The starting design was a nanobody modelled against a monooxygenase from Bacillales, with its CDR2 lying across a largely hydrophobic patch and its CDR3 running beside a target strand. All structures and binding outcomes described here came from computation, and none was measured.

Target sequence: MIITHAELQVNPAKEEEFLAEIRTLIAASKQEEGNVDYSLKRDVENPNHFTMIEMWKDMDAVQSHNNSEHFKAFGAKAQAFLAGPLAVRMFEGQELKLS

Starting nanobody: DVQLVESGGGLVQPGGSLRLSCAASGRTSILNSMGWFRQAPGKEREFIGAILLLIGFIYYAVSEKGRFTISRDNSKNTLYLQMNSLRPEDTAVYYCAASRSATTSEDPNDYDYWGQGTLVTVSS

This is the structural model for those sequences.
């Protein structure tokens, strides 16, 4: 399983527009066959900072997402909402199940 | 290790266009971002824009006015800078940079590898 943390610094004046666009991205991304989860979180201590937490079956699913029309459409608009650079961290792992 | 070599610089008239190339070689699999900077005489290096190589996201400097476009070839070993509507103030040495971190930072200190630069001169 591939886990992605995409960190976004959002311009507060653009937050409503950002949330509207990202809801479209989230809805479409959850329909992708290889998607396990796709959710946006707000940083409580820095309310203009958001993290998209994504879970993908494998790297093929990640690549399919990165080439999707809905991802490219959001990407084309994303800089208009951002107050700083985008940072992405990716991890490979499995959910621990404790008995 | 990684080597970056810029090419495509030269003399161009105002209003003209130029396409710069940055060829990456060596251990390129460790790179997560690449970008373009420029340095005019007597000034500090200025961020133009960068790409996150894995996801294809491109971020341009806030000061960028849409005249410059970053792209890459399908091999992802070459980064391009298309410069249109060039002006005398665009005269600078243009540098390619790369980082092992997946960030589109405007800070030159966040980039691990640098090319030697290619000179672009815009004069009437």
């Amino acid at each position: 399983m591939i886990i992605t943390h995409a960190e976004l610094q959002v311009n507060p004046a653009k937050e409503e527009e950002f949330l509207a666009e990202i809801r479209t991205l989230i809805a479409a991304s959850k329909q992708e066959e290889g998607n396990v989860d796709y959710s946006l979180k707000r940083d409580v201590e820095n309310p203009n900072h958001f993290t998209m937490i994504e879970m993908w079956k494998d790297m093929d699913a990640v690549q399919s997402h990165n080439n999707s029309e809905h991802f490219k459409a959001f990407g084309a608009k994303a800089q208009a909402f951002l107050a700083g650079p985008l940072a992405v961290r990716m991890f490979e792992g499995q959910e621990l199940k404790l008995s | 290790d990684v080597q970056l070599v810029e090419s495509g610089g030269g003399l161009v008239q105002p209003g003209g266009s130029l396409r710069l190339s940055c060829a990456a070689s060596g251990r390129t699999s460790i790179l997560n971002s690449m970008g373009w900077f420029r340095q005019a005489p007597g000034k500090e290096r200025e961020f133009i824009g960068a790409i996150l190589l894995l996801i294809g996201f491109i971020y341009y400097a806030v000061s960028e006015k849409g005249r410059f476009t970053i792209s890459r070839d399908n091999s992802k070993n070459t980064l391009y800078l298309q410069m249109n509507s060039l002006r005398p103030e665009d005269t600078a040495v243009y540098y390619c940079a790369a980082s092992r971190s997946a960030t589109t930072s405007e800070d030159p200190n966040d980039y691990d590898y640098w090319g030697q630069g290619t000179l672009v001169t815009v004069s009437s």

Numbering is sequential along each chain and follows no antibody scheme. In CDR2, Leu52 rested on target Leu86 and Val88, Leu54 on target Met59 and Met90, and Ile55 on target Asn66 and Phe71. Phe57 met target Ala78, Leu82 and Leu86, while Tyr59 covered target Gln79, Gly84 and Pro85. In CDR3, Ala102 paired its backbone with that of target Val88, and Thr104 hydrogen-bonded to the backbone of target Leu86. Each mutant was built on and compared with the baseline, the best design up to that point.

Isoleucine in place of Thr104 was predicted to be a roughly affinity-neutral change. Lacking a hydroxyl, isoleucine gave up the hydrogen bond to target Leu86 and only grazed that residue and the neighboring Pro85. The bond apparently mattered little in this pose, and the starting design remained the baseline.

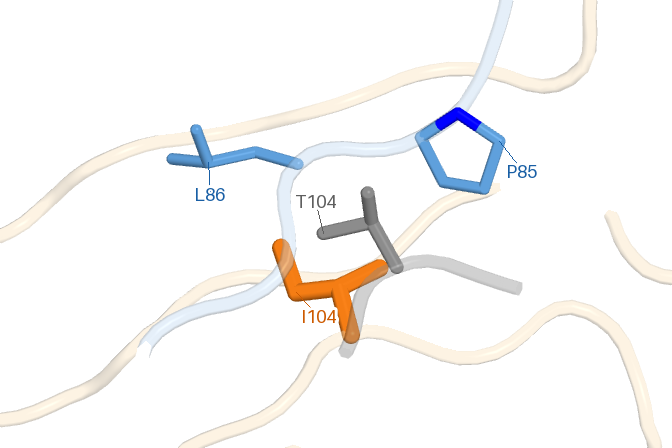
Isoleucine (orange) in place of Thr104 (gray), with target Pro85 and Leu86 in blue. Each close-up shows one of several predicted models, with close polar atoms joined by dashes; the discussion ignores those that don't recur across predictions.

With leucine in place of Phe57, the modelled interaction was greatly reinforced. The side chain kept target Leu86 but traded target Ala78 and Leu82 for the helix residues Phe71 and Gly75. Binder Tyr59 left target Gln79 and, along with Thr104, settled against target Leu86, whose backbone gained a hydrogen bond from binder Thr103. The smaller side chain may have let both loops seat more closely. This mutant became the baseline.

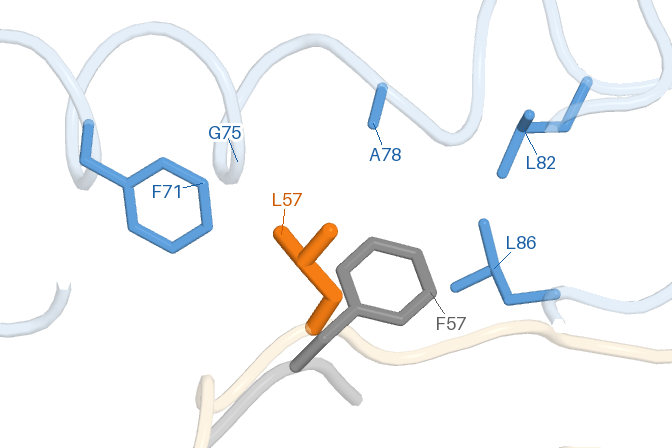
Leucine in place of Phe57, among target Phe71, Gly75, Ala78, Leu82 and Leu86.

The mutant with valine in place of Leu54 looked like a step backward in the prediction. Its backbone still bonded to target Asn66, but the contacts with target Met59 and Met90 were gone. Valine, one carbon shorter, probably could not reach these nonpolar side chains, and leucine stayed.

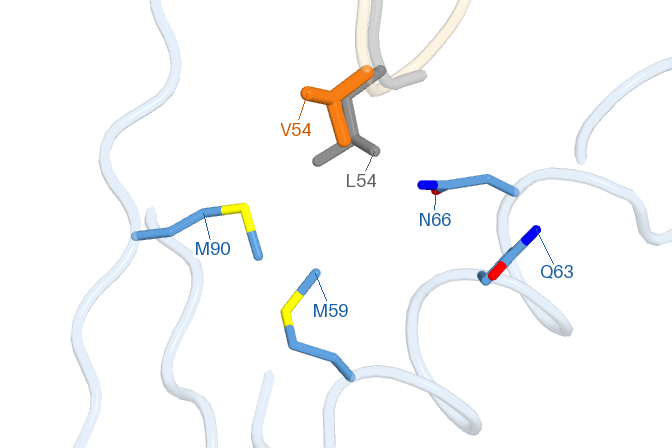
Valine in place of Leu54, near target Met59, Gln63, Asn66 and Met90.

Swapping in tyrosine in place of Thr104 was expected to leave the nanobody a far weaker binder. In the baseline, threonine lay against target Leu86 and held its backbone through both main chain and hydroxyl. The mutant could not be placed reliably on the target, so a poor fit for the large ring was only a guess.

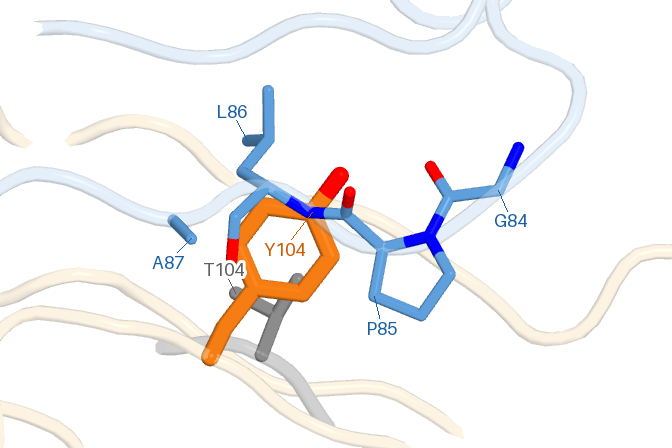
Tyrosine in place of Thr104, overlaid on the baseline pose beside target Gly84, Pro85, Leu86 and Ala87.

Aspartate in place of Ser105 was computed to be a strongly affinity-reducing change. Serine had only brushed target Pro85, and the mutant had no dependable pose. A new charge might have disturbed CDR3, but the contacts did not explain the loss.

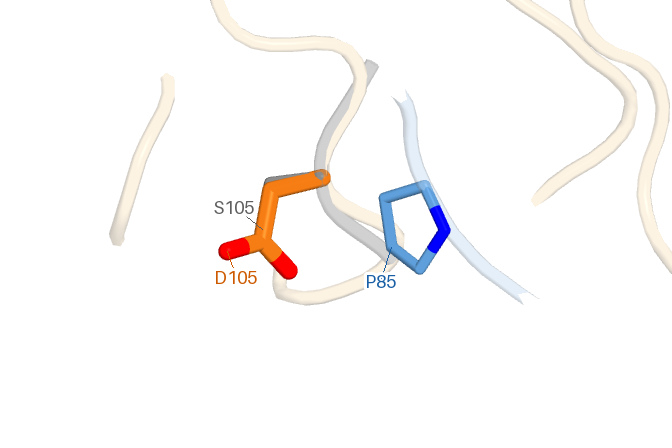
Aspartate in place of Ser105, near target Pro85.

With glutamine in place of Ile55, the predicted interaction was much strengthened. Both side chains lay against target Phe71 and Val88, and binder Tyr59 lost its contact with target Leu86, so the contacts offered no clear reason. Glutamine may have suited a partly exposed site, packing with its methylene groups while its amide faced water. The substitution joined Leu57 in the baseline.

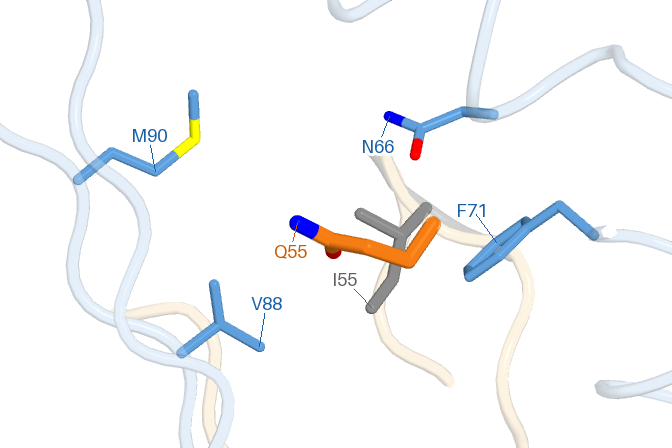
Glutamine in place of Ile55, with target Asn66, Phe71, Val88 and Met90.

Tyrosine in place of Ala102 looked like a setback in the model. The backbone pairing and packing with target Val88 survived, and the ring added a contact with target Met90, but binder Gln55 lost its hold on Val88. The added bulk seemed to cost more than it brought.

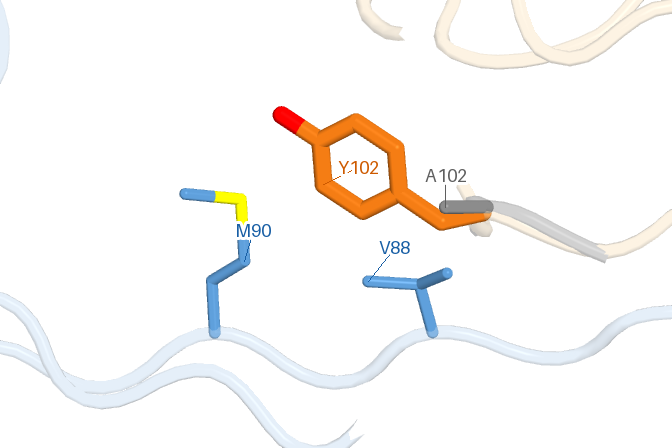
Tyrosine in place of Ala102, beside target Val88 and Met90.

Putting tyrosine in place of Leu57 gave a far weaker predicted binder. Like the original phenylalanine, it touched target Ala78 and Leu86 and missed target Phe71. Binder Tyr59 shifted from target Leu82 to Gln79, and Thr103 lost its bond to target Leu86. Both aromatic residues thus appeared to push the interface toward a similar, less favorable arrangement.

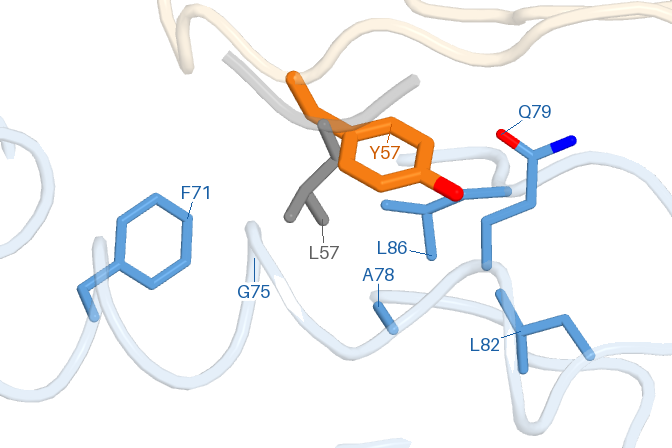
Tyrosine in place of Leu57, among target Phe71, Gly75, Ala78, Gln79, Leu82 and Leu86.

For the modelled complex, leucine in place of Thr104 was a sharply affinity-reducing change. The main-chain bond to target Leu86 remained, but the hydroxyl's bond vanished, and binder Leu52 and Thr103 also lost their interactions with that residue. In this baseline, threonine probably helped organize several contacts around the target loop.

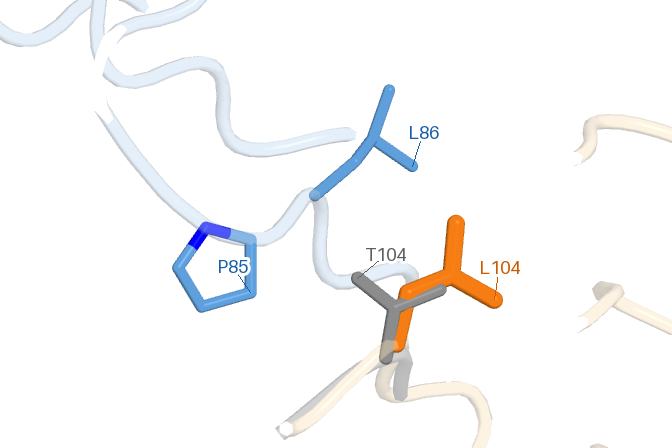
Leucine in place of Thr104, next to target Pro85 and Leu86.

With leucine in place of Ile58, the computed interaction was essentially undisturbed. Either isomer made only glancing contact with target Gln79 and Leu86, which likely left little to gain or lose. The baseline kept isoleucine.

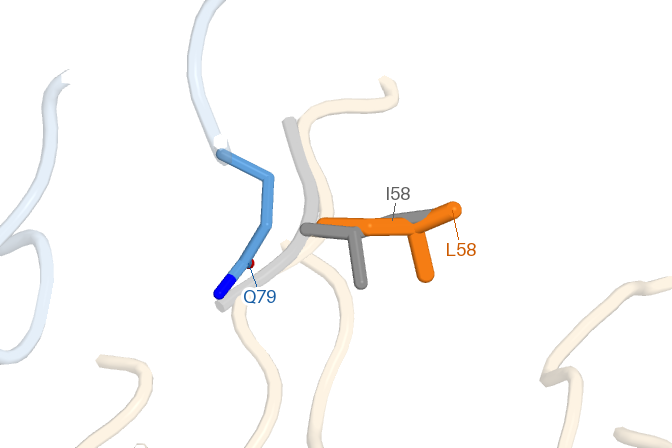
Leucine in place of Ile58, near target Gln79.

The mutant with valine in place of Ala102 looked like a long step backward in the prediction. Its own contacts with target Val88 persisted, yet binder Leu54 lost target Asn66 and Met90, and Gln55 lost target Val88. Since valine did more harm than the larger tyrosine, branching next to the paired backbone may have been especially disruptive to the seating of CDR2.

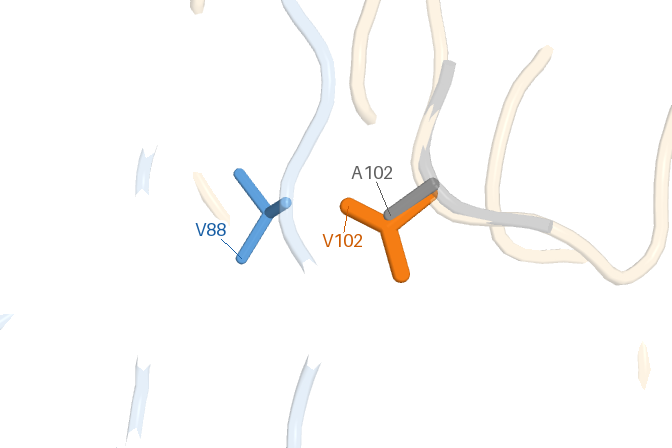
Valine in place of Ala102, beside target Val88.

Swapping in threonine in place of Tyr59 was expected to weaken binding severely. The ring had spread across Leu82, Gly84 and Pro85 of the target loop, whereas threonine merely skimmed the area. A broad aromatic face suits a flat glycine and proline surface, and the short side chain presumably could not cover it.

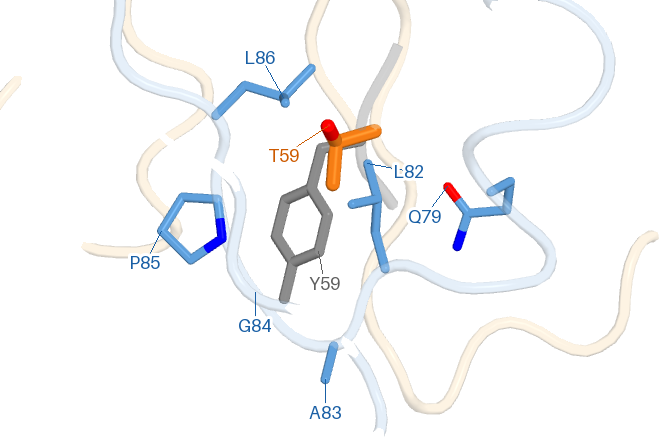
Threonine in place of Tyr59, with target Gln79 and the loop from Leu82 to Leu86.

Isoleucine in place of Thr103 was an approximately affinity-neutral change in the model. The hydrogen bond to the backbone of target Leu86 gave way to faint contact with target Leu86 and Ala87. That bond therefore seemed dispensable, though the baseline stayed as it was.

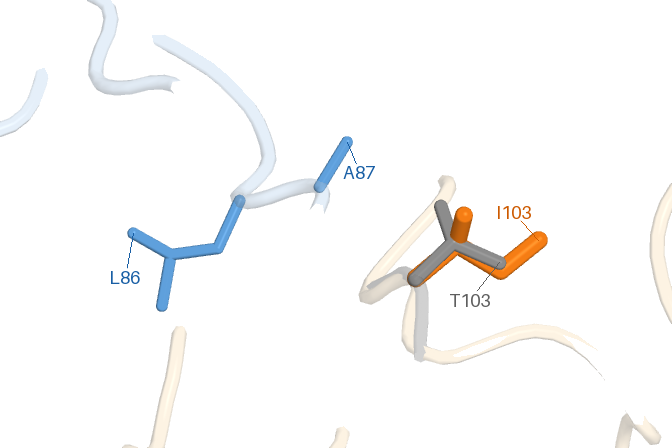
Isoleucine in place of Thr103, near target Leu86 and Ala87.

With tyrosine in place of Thr103, the predicted interaction was reinforced. Tyrosine surrendered the same hydrogen bond but lay against target Pro85 and Ala87, plausibly covering nonpolar surface that isoleucine could not reach. Target Leu86 meanwhile gained contact with binder Tyr59 and lost it with binder Leu57. This mutant became the baseline.

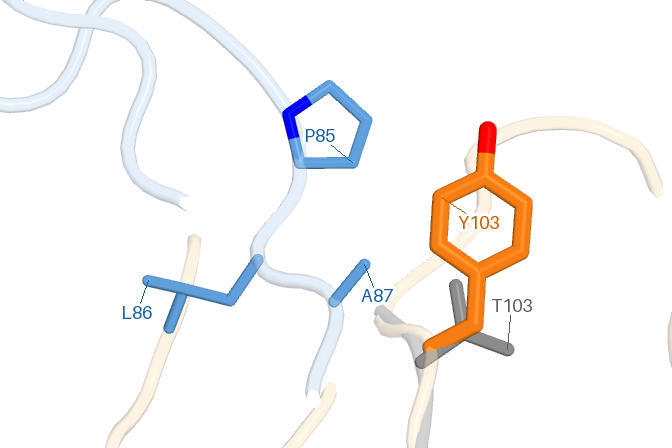
Tyrosine in place of Thr103, with target Pro85, Leu86 and Ala87.

Glutamine in place of Leu57 looked like a major setback in the model. Both residues touched target Phe71, so the contacts alone did not account for it. A likely cost was burying a polar amide at a hydrophobic site without a hydrogen-bond partner.

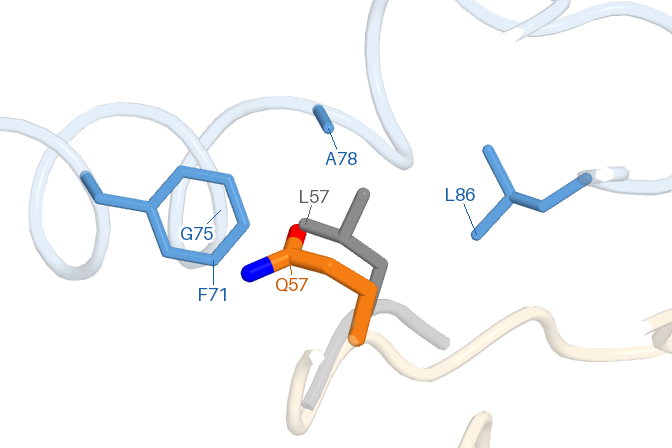
Glutamine in place of Leu57, among target Phe71, Gly75, Ala78 and Leu86.

On this baseline, isoleucine in place of Thr104 left the nanobody a far weaker predicted binder. It kept the main-chain bond to target Leu86 and reached target Pro85, but the hydroxyl's bond disappeared and binder Tyr103 lost Pro85. Binder Tyr59 moved from target Leu86 to Gln79, Tyr60 bonded to that glutamine, and Leu57 regained target Leu86. The same substitution had been neutral in the starting design, suggesting that threonine became important only once the surrounding interface had changed.

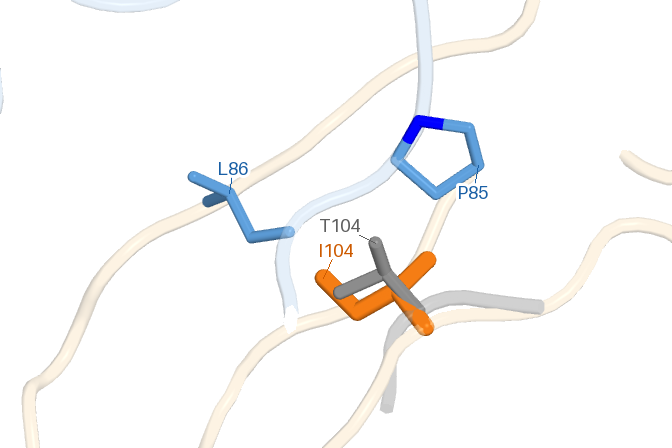
Isoleucine in place of Thr104, beside target Pro85 and Leu86.

The best design overall carried Gln55, Leu57 and Tyr103. It was predicted to bind far better than the start, and its interface was modelled with confidence.

Final nanobody: DVQLVESGGGLVQPGGSLRLSCAASGRTSILNSMGWFRQAPGKEREFIGAILLLQGLIYYAVSEKGRFTISRDNSKNTLYLQMNSLRPEDTAVYYCAASRSAYTSEDPNDYDYWGQGTLVTVSS

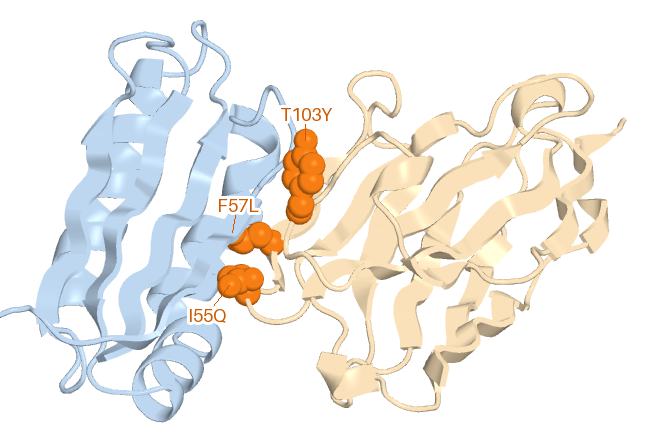
The final complex, with the target pale blue, the nanobody pale orange and its Gln55, Leu57 and Tyr103 side chains as orange spheres.

The predictions favored a binder that covered the target's Phe71, its loop from Leu82 to Leu86, and the strand that follows. In CDR2, that meant a nonpolar side chain at 54 long enough to reach target Met90, glutamine over isoleucine at 55, leucine at 57 against target Phe71, and tyrosine at 59 across the loop. In CDR3, it meant a small alanine at 102 paired with target Val88, tyrosine at 103 over target Pro85 and Ala87, and threonine at 104 bonded to the backbone of target Leu86. The predictions disfavored shorter side chains at 54 and 59, aromatic rings or an amide at 57, bulk or branching at 102, larger replacements for Thr104 in the improved interface, and aspartate at 105.